How does a protein grip a surface where acidic loops, basic side chains and hydrophobic patches lie side by side? Covering a charge costs it some of its water, while covering a greasy patch pays only if the shapes fit. That is the problem our nanobody faces on its target, a DUF5069 domain-containing protein from Nitrospiraceae.

Here is the target: MKEDLDKVKQQARDLRDDKEAPRRPREKLAGYALAARALDKCRATLVGWQGEYLSNCPLDQRWLKFAEIDYQEFRAFVATGATDDEVANWIGQHARKRPQSEIDAWNKKEGAVQLS

And here is the starting binder: EVQLVESGGGLVQAGDSLRLSCTASGRTSSIKTMAWFRQAPGKEREFVSVINLRRGSTDYADSVRGRFSISADSAKNTVYLQMNSLKPEDTAVYYCAVSTTSDEYLVAVFGYPIHWGQGTQVTVSS

This is the structural model for those sequences.
């Protein structure tokens, strides 16, 4: 897959100086909480717009470990300039297959960042 | 160095309200996130609420969502926690915390404050 950082930049949020924020942890991508947030941070990092946010942080790893997705493989796909829909399809193809009830339970308890 | 002073705690009855304040002084220019945590006897400290000072975005622990409200007065270097519909399980020492990170979810989940206050006791009787 060939990188296209111009396409990444067109879709990235500029996270420098609190201009914008990554999507909230509860916001889903491909049916997973935390995944949309991880994508926003990954895109920003690829184009130098991450500011003080950390891609592949412990919250991102909470999702990546549940889905059994390697961060470097995820980042490599995002670097092609893939859209949200294309990334969601990629996640669906590469994530560990699970019953929907298991994903729903994870989203509610772990993925929505239960702050108890 | 940063100094934090909490106030507003006390003894109240279930259903009452309290407003906590936390004022930061000293080297406050790098503070980007302020938060409240609490610790009940025999329990681990737990997250209550967080605010990103520049964006104004907030979040809350599920146990307090809809009852508590965090706000800030940046001119006074002060954060507030308005606590409504108090319950006996809200009894705890409430701690103010500040952080130089803009990522309020790292503060809320992993507790990356640079400084903690001394705490203020809130006791809710039934």

Every structure and binding outcome we discuss is a prediction, with no experimental measurement behind it. Residues are numbered sequentially along each chain, without an antibody scheme. Each design is made from the best so far, which I call the incumbent.

## Design 1

If we introduce D to N at position 103 and E to T at position 104, both in CDR3, the predicted verdict for binding is severe impairment. In the incumbent, D103 forms a salt bridge with target R37 and rests against target Y53, which E104 only grazes. The variant cannot be placed reliably. Losing the bridge is a plausible cause, but we cannot separate the substitutions.

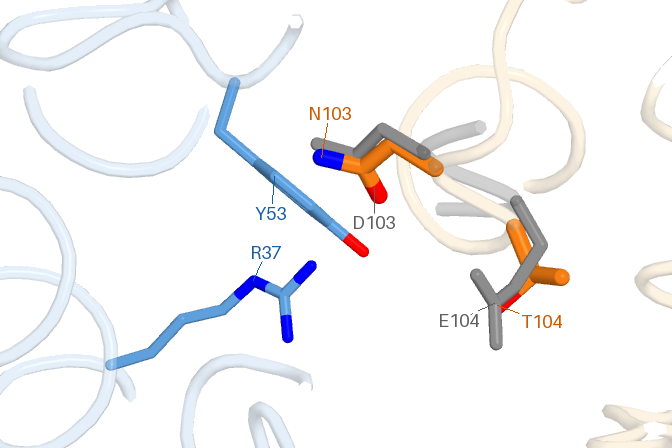
Substitutions at 103 (D to N) and 104 (E to T), overlaid on the earlier pose near target R37 and Y53, with old side chains gray, new ones orange and target residues blue. Only one of the repeated predictions is pictured each time, with dashes for its possible hydrogen bonds; a bond that most other predictions lack is treated as absent in the text.

## Design 2

If R to K at position 55 and V to D at position 109 go ahead, the incumbent is predicted to remain by far the better binder. Its R55, in CDR2, pairs with target D18 and hydrogen-bonds to target Y53. Its V109, in CDR3, lies against target L59 and V113. No dependable pose emerges, but lysine offers fewer hydrogen bonds, and a carboxylate probably suits those greasy neighbours poorly.

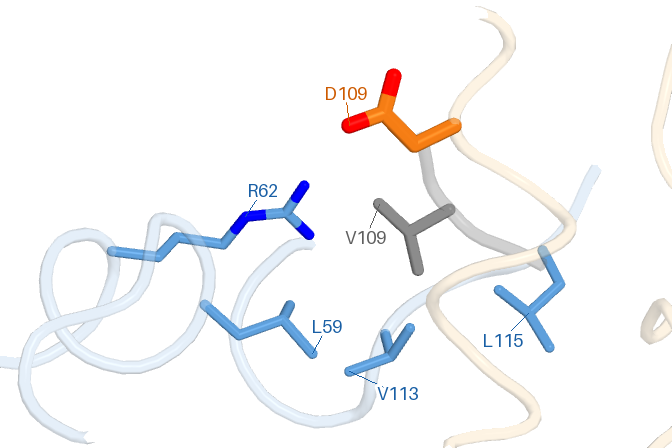
V to D at position 109, overlaid on the earlier pose near target L59 and V113.

## Design 3

With N to K at position 52 and Y to R at position 105, the modelled interaction is strongly disfavoured. Binder N52, in CDR2, just brushes target D18, while Y105, in CDR3, leans on target P25 and R37. The variant's position is uncertain. One possible problem is that an aromatic ring gives way to a positive charge beside the target's own arginine.

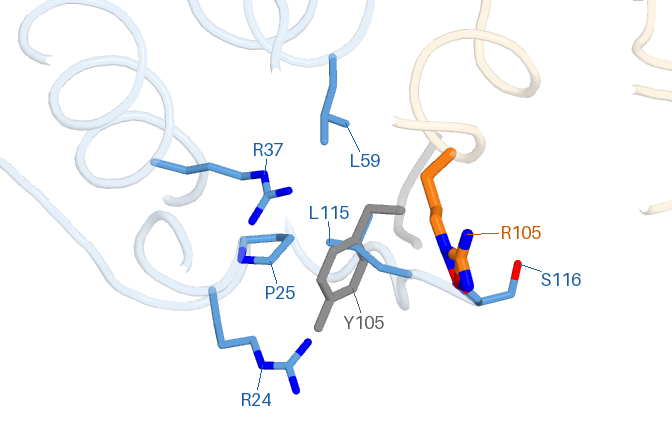
Y to R at position 105, near target R24, P25 and R37.

## Design 4

Consider R to Y at position 54, in CDR2. Relative to the incumbent, predicted affinity is lowered. The arginine makes a salt bridge with target D18 and a hydrogen bond to the backbone of target D17. Tyrosine still touches D18 but makes neither bond, which suggests that this acidic loop needs more than bulk from its partner.

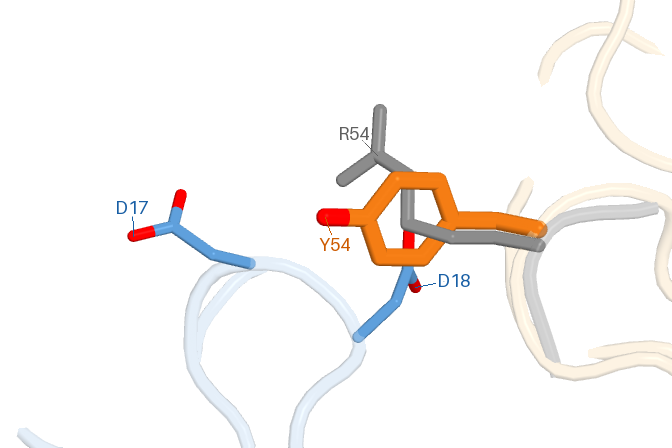
R to Y at position 54, beside target D17 and D18.

## Design 5

If we introduce R to K at position 55 and Y to T at position 105, the computed verdict is much poorer binding. There is no trustworthy pose to read. Lysine may not reproduce arginine's contacts with target D18, A21 and Y53, and threonine is probably too short to cover target P25 and R37 as the ring does.

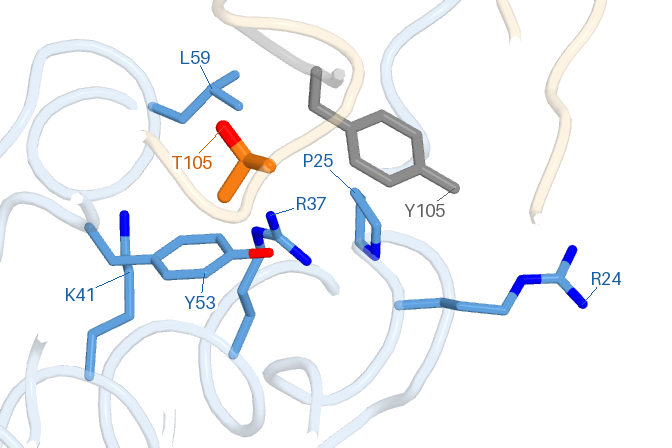
Y to T at position 105, overlaid on the earlier pose near target P25, R37 and K41.

## Design 6

If K to S at position 32 and Y to T at position 105 go ahead, the incumbent is expected to be much the better binder. Serine cannot replace the salt bridge between K32, in CDR1, and target E52, and the variant finds no convincing placement. Every design lacking binder Y105 has so far fared badly, though always with a second substitution.

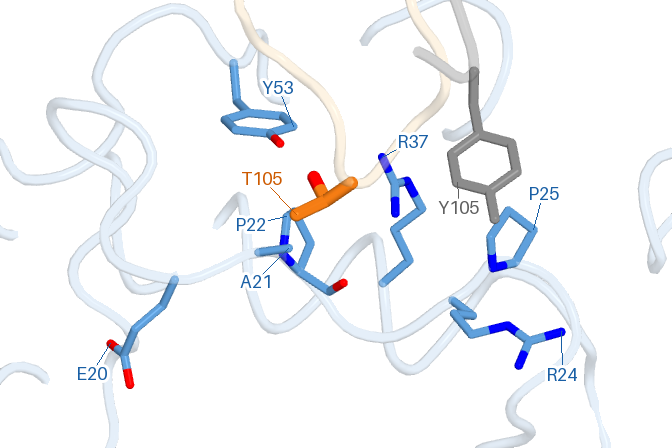
Y to T at position 105, overlaid on the earlier pose near target P22, P25 and R37.

## Design 7

Under N to K at position 52 alone, the predicted interaction is essentially unaffected. Where asparagine hardly reaches the target, lysine bridges to its D18 and hydrogen-bonds to its Y53. But binder R55 loses those very bonds, so this looks like a trade between neighbours. It also points to position 105 as the likelier trouble in design 3. We keep the starting binder.

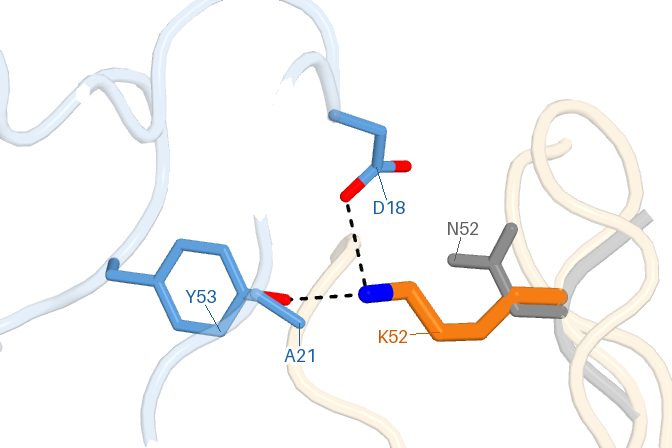
N to K at position 52, among target D18, A21 and Y53.

## Design 8

Consider R to N at position 54 with L to V at position 106. Computed affinity falls below the incumbent's. Asparagine hydrogen-bonds to target D18 but gives up the salt bridge and the bond to target D17. The valine, in CDR3, meets target C57 more fully than leucine does, apparently without making up the loss.

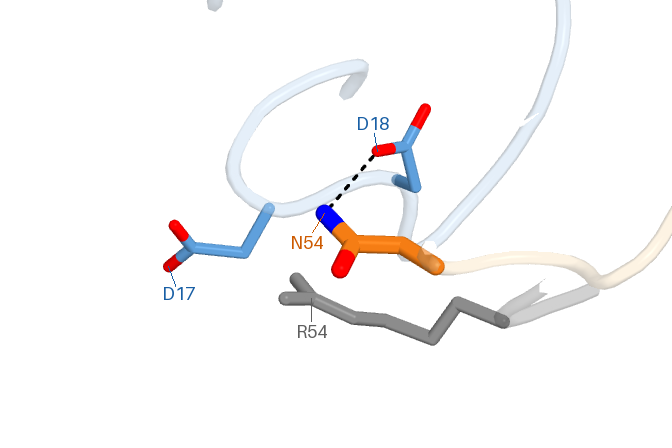
R to N at position 54, beside target D17 and D18.

## Design 9

If we introduce S to V at position 102 and F to L at position 110, both in CDR3, the predicted verdict for binding is improvement. Serine's hydrogen bonds to target D18 and E52 give way to valine's packing against target E52 and Y53. Leucine keeps phenylalanine's partners, target P58 and L59, and binder D103 gains a bridge to target K41. Perhaps packing is worth more here than bonds that water can also supply, though neither substitution is tested alone. Both carry forward.

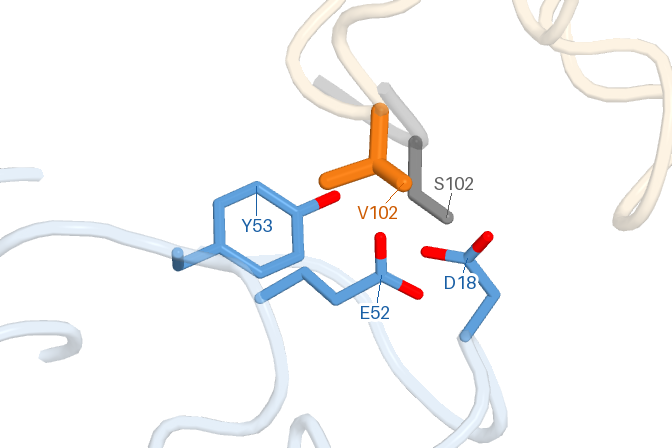
S to V at position 102, near target D18, E52 and Y53.

## Design 10

If R to K at position 54 and D to V at position 103 go ahead, the new incumbent remains the better predicted binder by a wide margin. The variant has no reliable pose. Lysine keeps a charge for target D18, but valine cannot form aspartate's bridges to target R37 and K41. I suspect that loss, which echoes design 1.

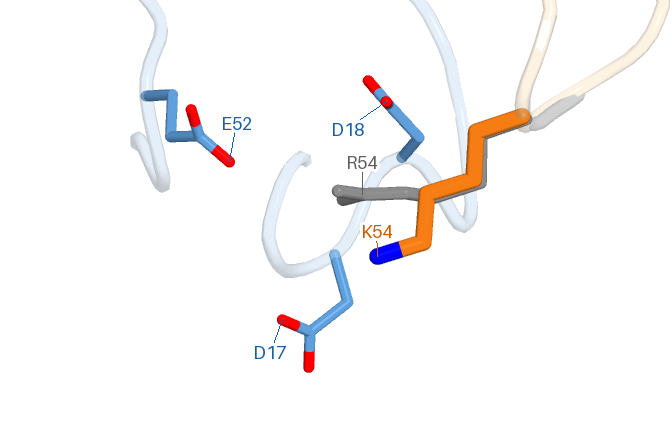
R to K at position 54, overlaid on the earlier pose near target D17, D18 and E52.

## Design 11

Under E to M at position 104, the modelled interaction is favoured. Glutamate only skims target Y53, and methionine has no lasting contact, so direct contacts do not explain the gain. Nearby, binder R55 exchanges its salt bridge to target D18 and its bond to target Y53 for hydrogen bonds to the target backbone at D18 and K19. Shedding an unpaired charge may help. M104 joins the incumbent.

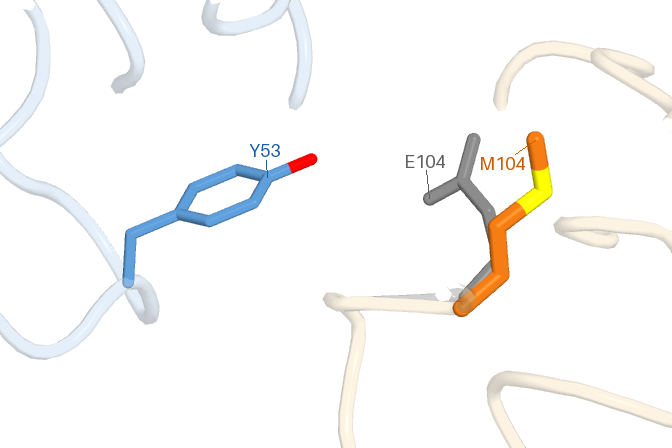
E to M at position 104, near target Y53.

## Design 12

Consider T to R at position 100 and V to F at position 109, both in CDR3. Predicted affinity is neither appreciably raised nor lowered. Valine touches target L59, whereas phenylalanine also spreads over target residues including P25, A112 and V113. However, binder L110 loses target L59, and position 100 makes no stable contact either way. Wider contact need not bring a gain, and the incumbent stays.

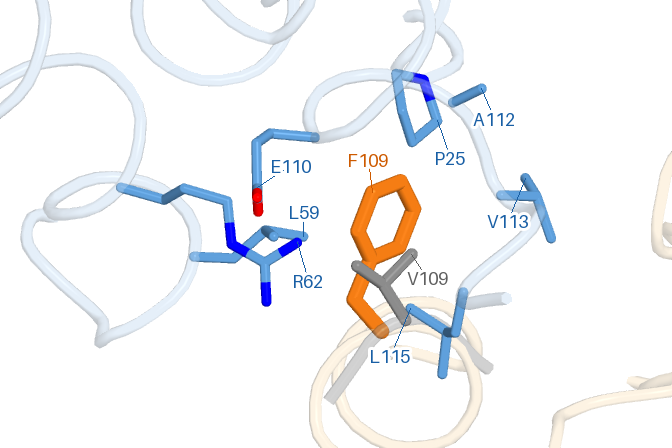
V to F at position 109, among target P25, L59, R62 and V113.

## Design 13

If we introduce R to G at position 54 and V to M at position 102, the computed verdict for binding is impairment. Methionine keeps valine's contacts with target E52 and Y53. Glycine, with no side chain, forfeits the bridges that arginine now makes to target D18 and E52. That seems the likelier cause, given design 4.

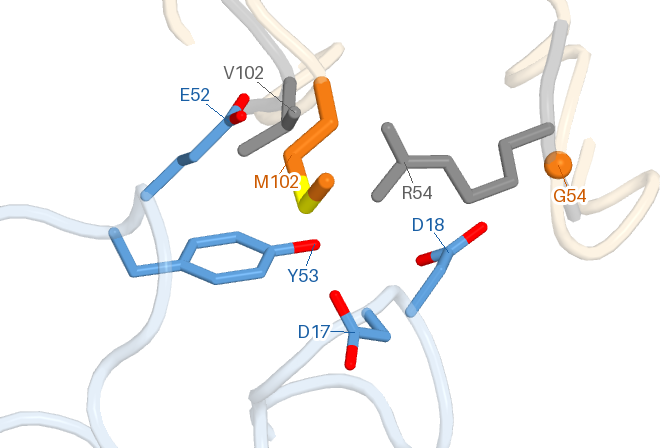
R to G at position 54 and V to M at position 102, near target D18, E52 and Y53.

## Design 14

If T to N at position 33, in CDR1, goes ahead, the incumbent is expected to remain the better binder. Neither side chain holds on to the target, yet the CDR2 contacts shift. Binder R54 loses its bridges to target D18 and E52, while binder R55 regains one to D18. The effect is presumably indirect, through the positioning of that loop.

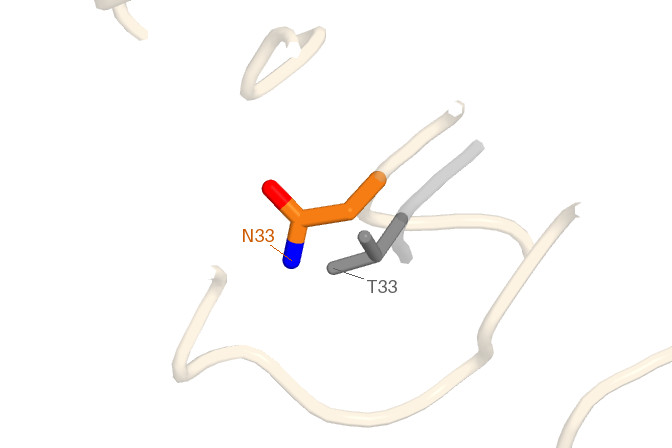
T to N at position 33, with no target residue close enough to draw.

## Design 15

With D to Q at position 103 and Y to D at position 105, the predicted interaction is strongly disfavoured. Glutamine stays against target Y53 and bonds to the backbone of target L54, but loses the bridges to target R37 and K41. The new aspartate bridges to R37, where the ring used to lie. Moving the acid along the loop apparently cannot replace the original arrangement.

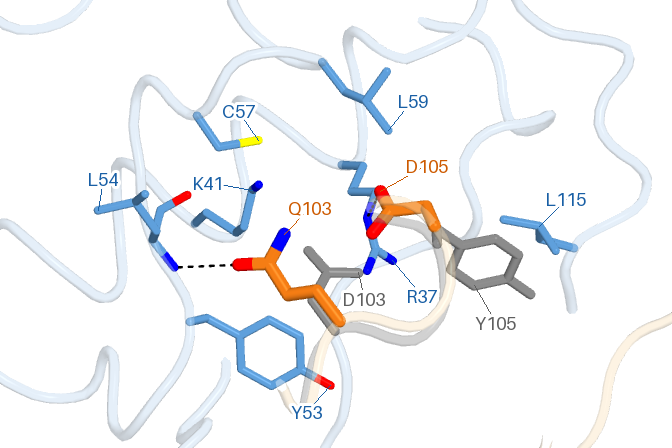
D to Q at position 103 and Y to D at position 105, near target R37, K41 and Y53.

## Design 16

Consider V to F at position 109 with P to I at position 113, also in CDR3. Relative to the incumbent, predicted affinity is raised. Phenylalanine extends valine's contact with target L59 to target P25, A112 and V113, and framework F37 now meets target L115. Binder position 113 has no persistent contact before or after. Since the same phenylalanine only ties in design 12, its companion seems to matter, perhaps through loop shape. Both substitutions carry forward.

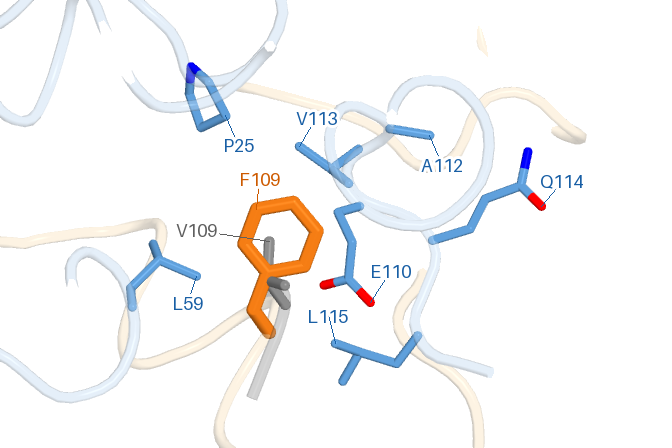
V to F at position 109, among target P25, L59, A112 and V113.

## Design 17

If we introduce N to G at position 52 and Y to N at position 112, the predicted verdict for binding is severe impairment. Binder N52 and Y112, the latter in CDR3, make only glancing contact with target D18 and P58 respectively, yet the variant cannot be placed with confidence. Such light contacts do not explain this; either residue may support the binder's own loops.

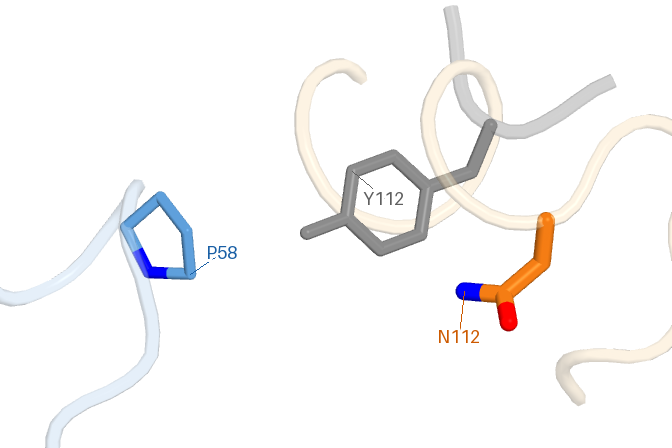
Y to N at position 112, overlaid on the earlier pose near target P58.

## What the target asks for

The best overall is design 16, predicted to bind far better than the start. It carries V102, M104, F109, L110 and I113, all in CDR3.

Its sequence is: EVQLVESGGGLVQAGDSLRLSCTASGRTSSIKTMAWFRQAPGKEREFVSVINLRRGSTDYADSVRGRFSISADSAKNTVYLQMNSLKPEDTAVYYCAVSTTVDMYLVAFLGYIIHWGQGTQVTVSS

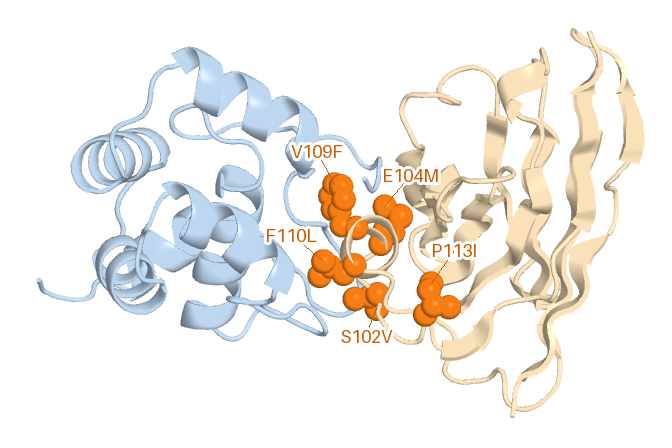
The final complex, with the target pale blue, the binder pale orange and side chains that differ from the start as orange spheres.

The predictions favour a binder that answers each patch in kind. Facing the acidic loops, they favour binder K32 against target E52, R54 against target D18, and R55 donating hydrogen bonds to the target backbone. Facing the basic residues, they favour aspartate at 103 for target R37 and K41, while binder D59 and D62 pair with target R26.

For packing, they favour valine at 102 against target E52 and Y53, tyrosine at 105 over target P25 and R37, and leucine at 110 on target P58 and L59. Phenylalanine at 109, accompanied by isoleucine at 113, covers the patch around target L59 and V113. Much of this evidence comes from paired substitutions, so individual credit is uncertain.

They argue against removing the charge at binder position 54 or 103, giving up the ring at 105, or assuming that a residue with little target contact, such as binder T33, is free to change.